Mutations in a minibinder against a bacterial plasmid maintenance system killer protein

The target is a bacterial plasmid maintenance system killer protein with the sequence: MPQKYKDKRTAKFAAGDRVKKFQAFERQAYKRLEILEAAPNKESLIALPSNHFEALSGDRKGQYSIRINDKWRICFEWTETENRPFNIEIVDYH

The starting design is a 67-residue minibinder: NESDDDLSDEEFREKYRETKPLREKLHREKDRLLRRLREEGGELSDEEKRRIRRIIDEIQELILSLV

Structure prediction before any mutation:
């Protein structure tokens, strides 16, 4: 069973706990995380322009991302059988 | 939502935690309806499928309004 959150920091944040590294953008991150988790399918994520949806390559091939702000993204994988994100991670993209 | 601009960061996190049980319940209902479309879709009329999809959209909007 793949885990929902890829790392402890993202899992702690998703539980509603303070995460110092995410403090400056936590509202944007919470809203984007809920958009990701509420999505009925991957196509709805692609269709929302503010997501700036990307299929990733290189070391992250097989992952996707949606935008929190200019520097931070949510990276994730997608299970087609259940139409759900997994291995969700908030990452510094620059 | 419109009230977010008036909240401190601590108040925002408290609202996020306080609304989490309701958001989880709404996620479960959304997932139940999605499963129904996937598993029973061949037995549903086009009108019934459209109605279910509209309800899913409304649930999604409710979830997002709580954040």
């Amino acid at each position: 069973m793949p885990q929902k959150y890829k790392d402890k920091r993202t899992a702690k944040f998703a539980a509603g706990d303070r995460v110092k590294k995410f403090q400056a953008f936590e509202r944007q991150a919470y809203k984007r995380l809920e958009i990701l988790e509420a999505a009925p399918n991957k196509e709805s994520l692609i269709a929302l322009p503010s997501n700036h949806f990307e299929a990733l390559s290189g070391d992250r091939k097989g992952q996707y991302s949606i935008r929190i702000n200019d520097k931070w993204r949510i990276c994730f994988e997608w299970t087609e059988t259940e139409n759900r994100p997994f291995n969700i991670e908030i990452v510094d993209y620059h | 939502n419109e009230s977010d601009d008036d909240l401190s960061d601590e108040e925002f996190r408290e609202k996020y935690r306080e609304t989490k049980p309701l958001r989880e319940k709404l996620h479960r209902e959304k997932d139940r309806l999605l499963r129904r479309l996937r598993e029973e879709g061949g037995e549903l009329s086009d009108e019934e499928k459209r109605r279910i999809r509209r309800i899913i959209d409304e649930i999604q909007e409710l979830i997002l309004s709580l954040v």

All structures and effects described here come from computational prediction, and none has been confirmed by experiment.

The first variant changes binder Arg13 to His and Leu64 to Ile. Arg13 pairs with target Glu26 but lies against target Arg18, while Leu64 rests on target Glu34 and Ile35. The pair is predicted to be helpful and gives the new working design. His13 hydrogen-bonds to the target's Gly16 backbone and contacts its Arg18 and Tyr30, and Ile64 keeps the leucine's partners. Relief of charge repulsion may contribute, since target Arg18 now pairs with binder Glu10.

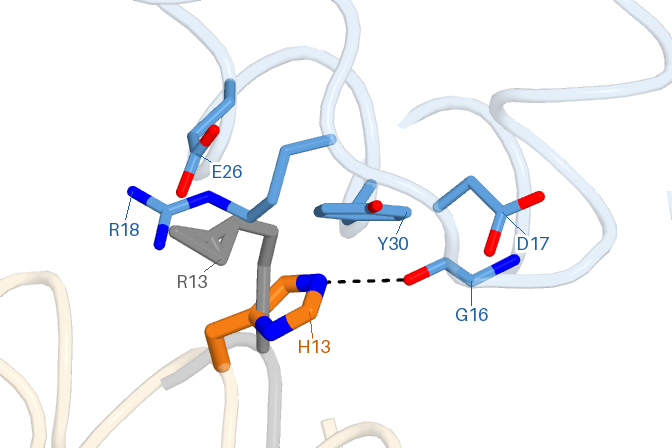
Arg13 to His near target Gly16, Arg18, Glu26 and Tyr30, with the old side chain gray, the new orange and the target blue. In every panel, a dashed line is a polar contact in that particular model; the text follows the consensus of the predictions, so the two can differ.

The next variant combines Asp4 to Thr with Lys30 to Arg. Asp4 engages target Arg27 and Lys31, and Lys30 lies against target Ala38. This combination is predicted to be very harmful. Thr4 keeps both partners, while Arg30 bonds to the target backbone at Glu37 and Ala38 but approaches target Arg84, whose like charge may outweigh those bonds.

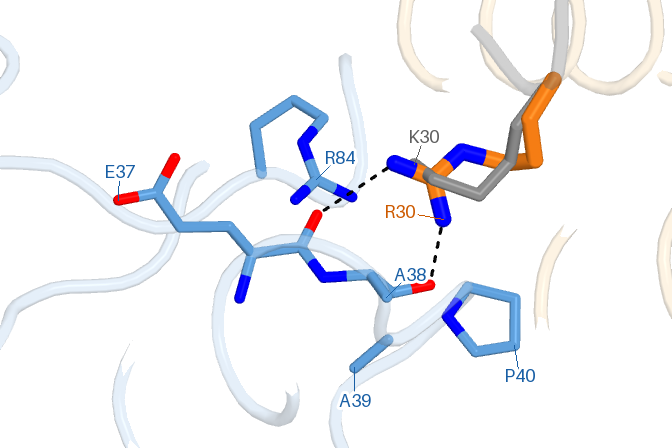
Lys30 to Arg beside target Glu37, Ala38 and Arg84.

In the binder's second helix, Ile56 to Phe accompanies Ile64 to His. Ile56 grazes target Pro40, and Ile64 covers target Glu34 and Ile35. The predicted effect is strongly harmful. Phe56 spreads over target Ile35, Ala38 through Pro40, and Ser44, but the binder shifts and His64 has no stable partner. Either the added bulk or the lost hydrophobic contact could be responsible.

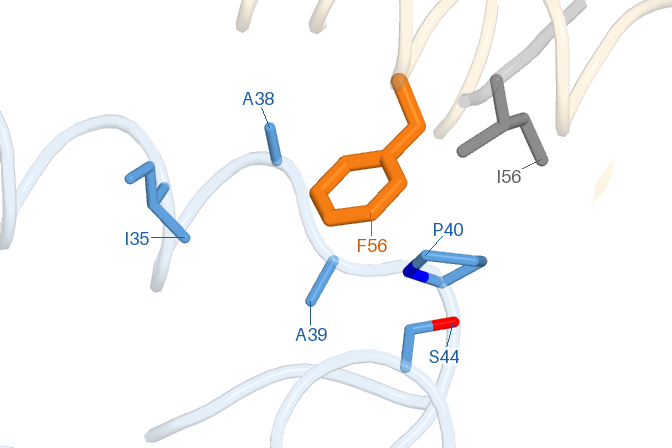
Ile56 to Phe near target Ile35, Pro40 and Ser44, with the earlier binder superimposed on the variant.

Asn1 to Trp and Gln60 to Trp replace a residue with no lasting contact and one touching target Ala38, respectively. Together they are predicted to be very harmful. Trp1 stays free, whereas Trp60 bonds to the target's Ile35 backbone and covers its Ala38 through Pro40 and Ser44. These added contacts do not explain the loss.

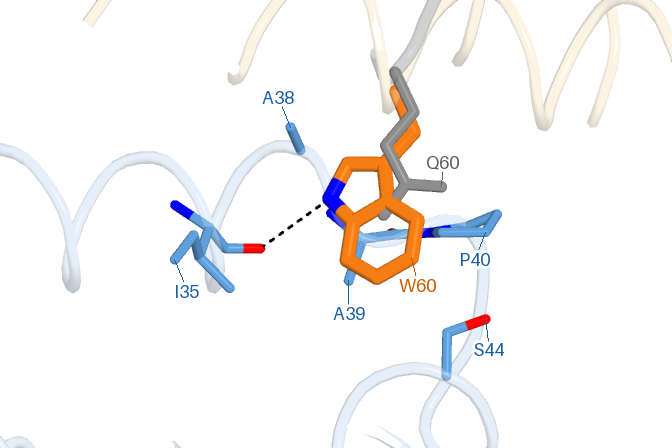
Gln60 to Trp with target Ile35, Ala38, Pro40 and Ser44.

Leu7 to Met is paired with Asp31 to Gln. The Leu7 backbone bonds to target Arg27, and Asp31 forms a salt bridge with target Arg84. The variant is predicted to be harmless but no improvement, so the working design stays. Met7 keeps the backbone bond. Gln31 lies against target Arg84 and bonds to the target's Glu82 backbone, which may compensate for the missing bridge.

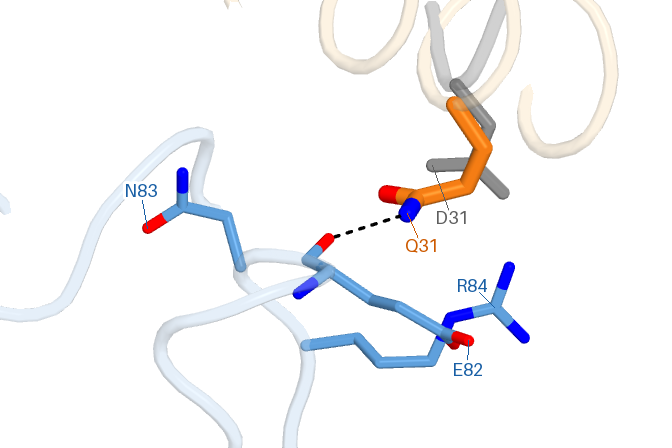
Asp31 to Gln beside target Glu82, Asn83 and Arg84.

Another variant carries Asp4 to Thr, Leu22 to Glu and Gln60 to Val. Asp4 meets target Arg27 and Lys31, Leu22 has no regular partner, and Gln60 touches target Ala38. The set is predicted to be helpful, and all three mutations enter the working design. Thr4 hydrogen-bonds to target Lys31, which gains a salt bridge with binder Asp5, and Glu22 stays off the interface. The compact, nonpolar Val60 may suit target Ala38, although its effect is not isolated. The presence of Thr4 here suggests that Arg30 caused the earlier loss.

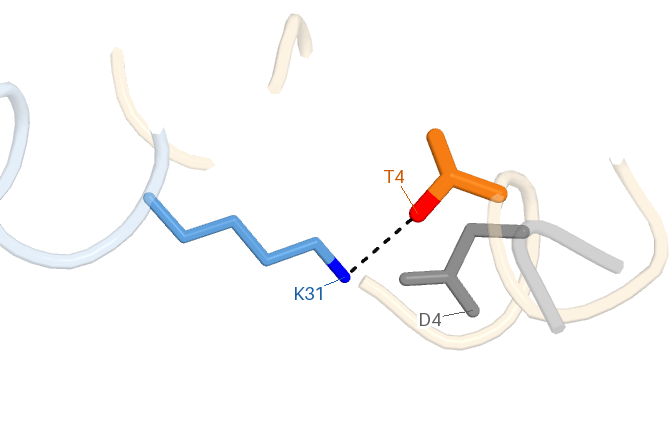
Asp4 to Thr beside target Lys31.

Leu7 to Ile, Phe12 to Arg and His27 to Arg are tested together. On the target, Leu7 bonds to Arg27, Phe12 sits against Arg27, Tyr30 and Lys31, and His27 meets Glu34, Glu37 and Ala38. The result is predicted to be severely harmful. Binder Arg27 bridges to both glutamates but nears target Lys4, Arg12 faces the like charge of target Arg27, and binder residues 4, 5 and 7 lose their contacts. Replacing an aromatic ring with a positive charge probably unsettles this basic patch.

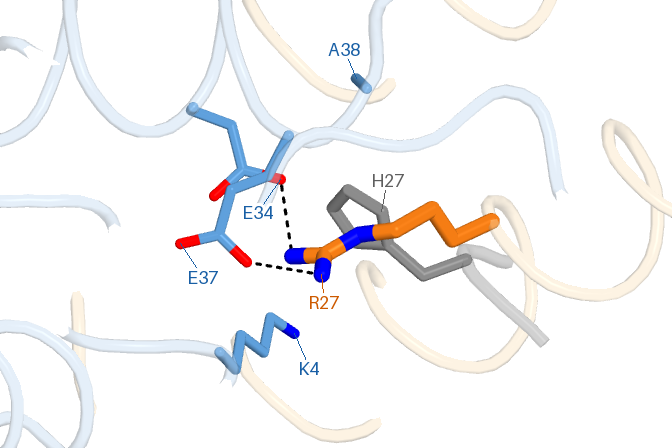
His27 to Arg among target Lys4, Glu34, Glu37 and Ala38.

Arg23 to Lys, Asp31 to Leu and Val60 to Lys alter the salt bridges to target Glu34 and Arg84 and a contact with target Ala38. They are predicted to be very harmful. The binder can no longer be placed reliably, so disrupted charge pairing is only a possible explanation.

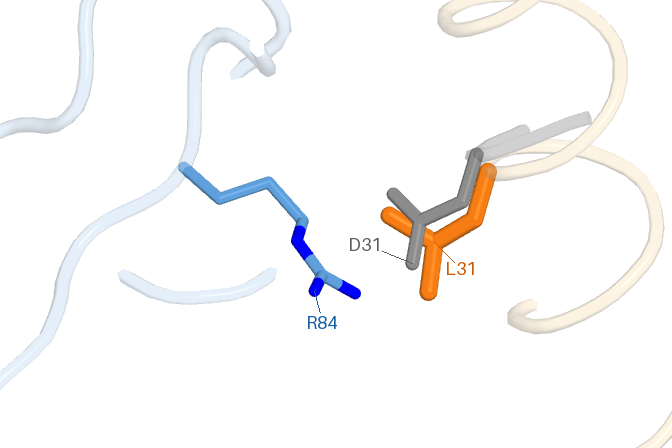
Asp31 to Leu near target Arg84, with the variant superimposed on the working design's pose.

The following variant has Thr4 to Asp, Tyr16 to Met and Lys30 to Tyr. Thr4 bonds to target Arg27 and Lys31, Tyr16 rests on target Gly16 and Tyr30, and Lys30 meets target Glu37 and Ala38. A strongly harmful effect is predicted, and no dependable complex emerges. Because earlier designs accommodate Asp4, the other two mutations are likelier causes.

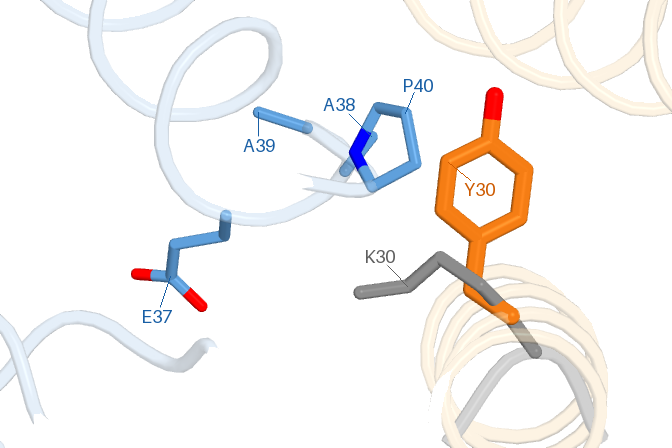
Lys30 to Tyr near target Glu37 through Pro40.

Thr4 to Glu and Leu34 to Glu act on the bonds to target Arg27 and Lys31 and on a nonpolar contact with target Pro40. This pair is predicted to be harmful. Glu4 only brushes target Arg27, binder Glu34 scarcely reaches target Pro40, and binder Asp5 loses its salt bridge. A carboxylate is probably a poor substitute for leucine against a proline ring.

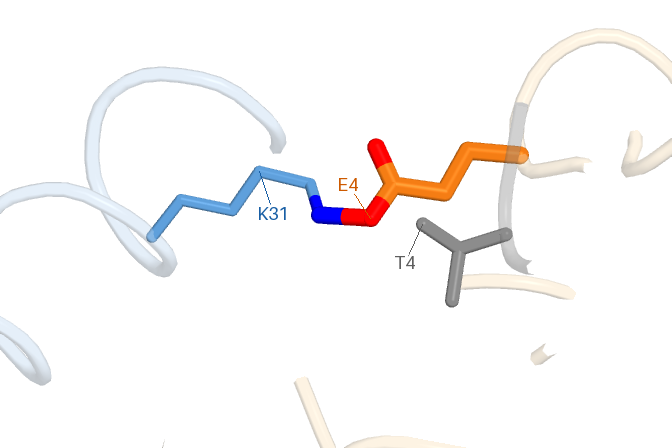
Thr4 to Glu beside target Lys31.

Glu10 to Gly, Phe12 to Val and His13 to Phe cluster early in the first helix. Glu10 pairs with target Arg18, Phe12 covers target Arg27, Tyr30 and Lys31, and His13 bonds to target Gly16. The variant is predicted to be highly harmful. Gly10 loses the bridge, Val12 reaches only target Arg27, and Phe13 touches target Gly16 through Arg18 without the hydrogen bond. Each loss could contribute.

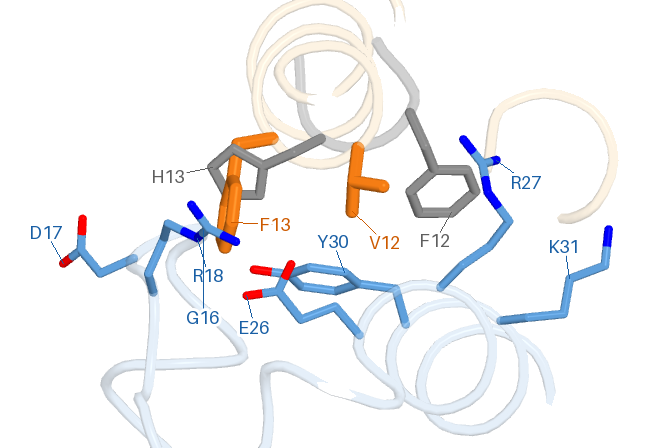
His13 to Phe and Phe12 to Val near target Gly16, Arg18, Arg27, Tyr30 and Lys31.

Asn1 to Ser comes with Asp31 to Phe and Ile63 to Val. Asn1 skims target Lys31, Asp31 pairs with target Arg84, and Ile63 sits on target Glu34 and Ala38. These mutations are predicted to be very harmful, leaving the binding arrangement uncertain. Position 31 may need a polar group, since it accepts glutamine while both variants with a hydrophobic residue there fare badly.

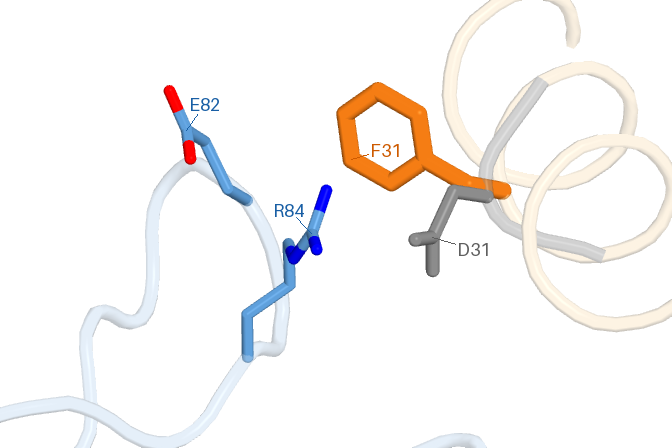
Asp31 to Phe near target Glu82 and Arg84.

Tyr16 to Phe removes a hydroxyl from the ring touching target Gly16 and Tyr30, and Arg23 to Glu reverses the charge paired with target Glu34. The predicted outcome is severely harmful. No trustworthy placement remains to inspect, but repulsion between the two glutamates is a plausible cause.

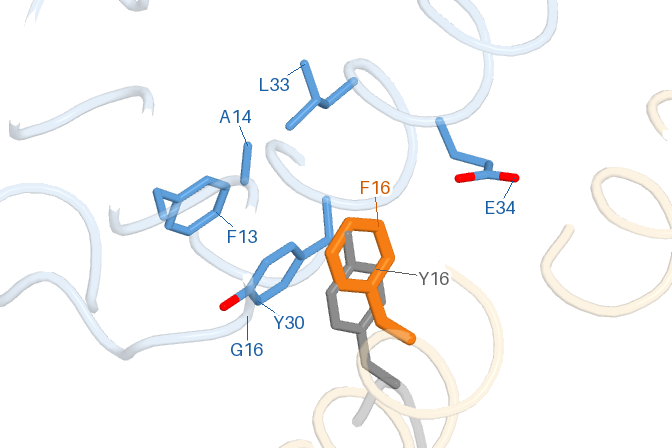
Tyr16 to Phe among target Ala14, Gly16, Tyr30 and Glu34.

Next come Arg17 to Met, Leu34 to Glu and Ile63 to Lys. Arg17 lightly touches target Gly16 and Asp17, Leu34 meets target Pro40, and Ile63 meets target Glu34 and Ala38. The combination is predicted to be very harmful and yields no well-defined complex. Placing charges at two nonpolar contacts may be the reason.

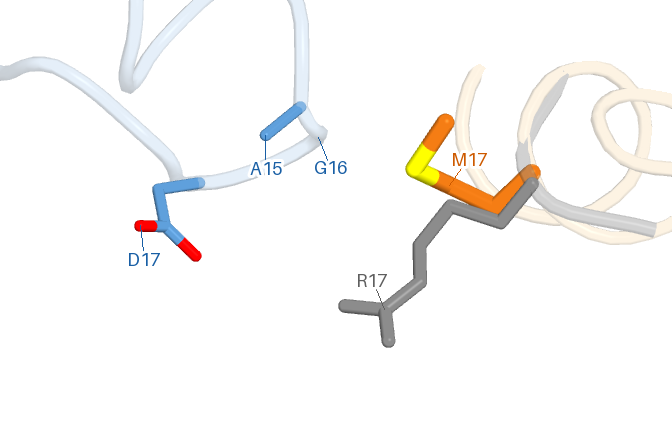
Arg17 to Met beside target Ala15, Gly16 and Asp17.

Leu34 to Glu is also tested with Val60 to Gln, changing the side chains on target Pro40 and Ala38. The effect is predicted to be strongly harmful. Gln60 touches both of these, but binder Glu34 makes little contact with the proline. This stretch of the target appears to prefer nonpolar partners.

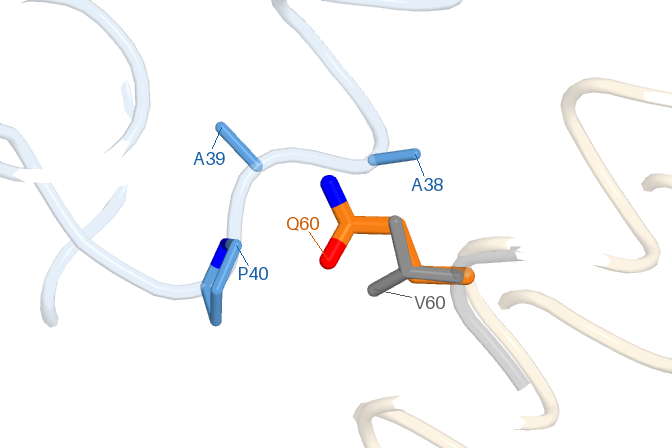
Val60 to Gln beside target Ala38, Ala39 and Pro40.

Thr4 to Gln joins His13 to Glu. Thr4 bonds to target Arg27 and Lys31, and His13 contacts target Gly16, Arg18 and Tyr30. The two are predicted to be harmful. Gln4 disengages, while Glu13 takes over target Arg18 from binder Glu10 and sits near target Glu26. With both charges nearby on the target, either charge at position 13 probably meets some repulsion.

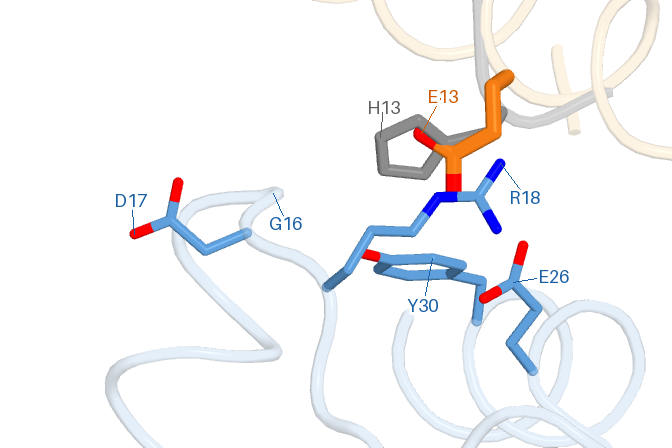
His13 to Glu among target Gly16, Arg18, Glu26 and Tyr30.

A further variant carries His13 to Arg, Lys15 to Arg and His27 to Tyr. The histidines hydrogen-bond to target Gly16 and Glu34, respectively, and Lys15 has no consistent contact. It is predicted to be very harmful. Tyr27 keeps its predecessor's partners and Arg15 stays free, but Arg13 again crowds target Arg18, which loses binder Glu10. The restored repulsion likely contributes.

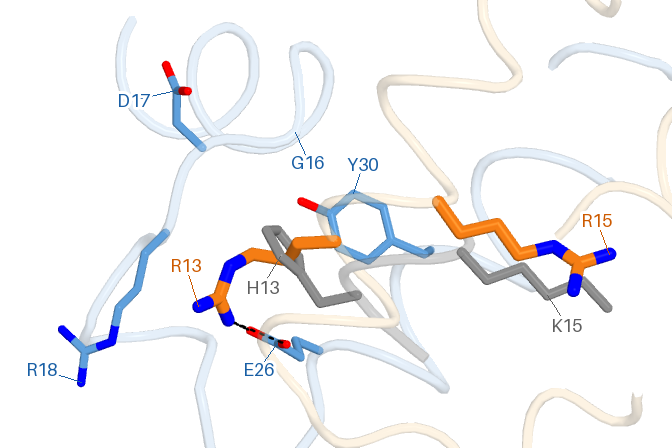
His13 to Arg and Lys15 to Arg, with target Gly16, Arg18, Glu26 and Tyr30.

Glu2 to Pro is combined with His27 to Lys. Glu2 lacks a stable partner, while His27 bonds to target Glu34 and touches target Glu37 and Ala38. The pair is predicted to be helpful and joins the working design. Pro2 remains off the interface, and Lys27 bridges to both target glutamates, the likelier source of the gain. Arginine made the same bridges earlier, but it approached target Lys4 and came with the loss of binder Phe12.

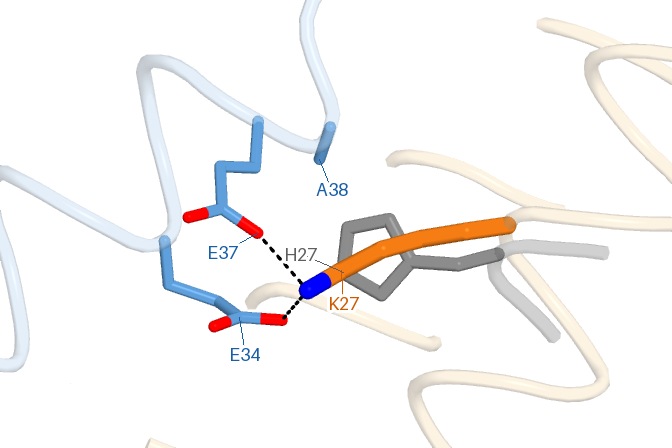
His27 to Lys beside target Glu34, Glu37 and Ala38.

His13 to Leu, Arg23 to Lys and Ile63 to Tyr change the hydrogen bond to target Gly16, a salt bridge to target Glu34, and the packing against target Glu34 and Ala38. They are predicted to be highly harmful, with no reliable structure to show why. Both variants containing Lys23 behave this way, although neither isolates it.

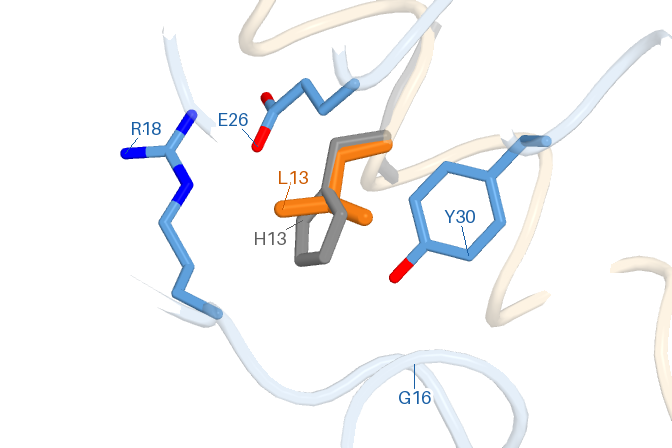
His13 to Leu near target Gly16, Arg18, Glu26 and Tyr30.

The best design overall carries Glu2 to Pro, Asp4 to Thr, Arg13 to His, Leu22 to Glu, His27 to Lys, Gln60 to Val and Leu64 to Ile. Its interface is modelled with confidence and is predicted to be far better than that of the starting design. Its sequence is: NPSTDDLSDEEFHEKYRETKPEREKLKREKDRLLRRLREEGGELSDEEKRRIRRIIDEIVELIISLV

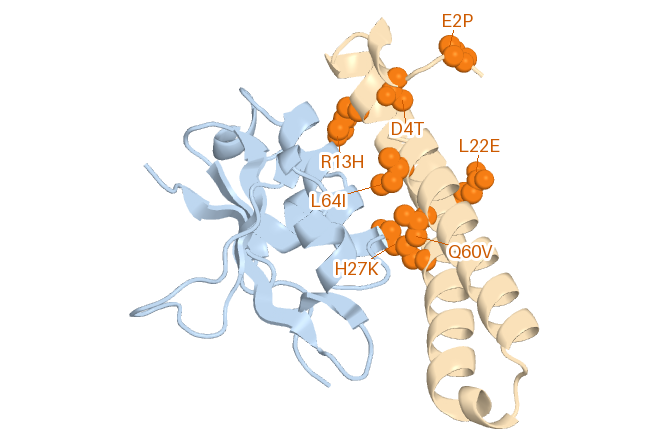
The final complex, with the target pale blue, the binder pale orange and the mutated side chains as orange spheres.

The predictions favor a binder whose first helix follows the target's changing charge. Binder Arg23 and Lys27 supply positive groups for target Glu34 and Glu37, while binder Asp5, Asp9, Glu10 and Asp31 pair with target Lys31, Arg27, Arg18 and Arg84, respectively. Position 13, between opposite target charges, does best with histidine among the residues tried. Aromatic Phe12 and Tyr16 flank target Tyr30, Lys30 bonds to the target backbone, and a short polar residue at position 4 keeps the binder's opening loop engaged.

Along the target from Glu34 to Pro40, the predictions favor modest aliphatic side chains, as in binder Leu34, Val60, Ile63 and Ile64. They disfavor charges or large rings on that surface, arginine at binder positions 12, 13 and 30, and hydrophobic residues at position 31. Additional contacts alone do not ensure a gain, and because every variant combines mutations, each single-position preference remains an inference.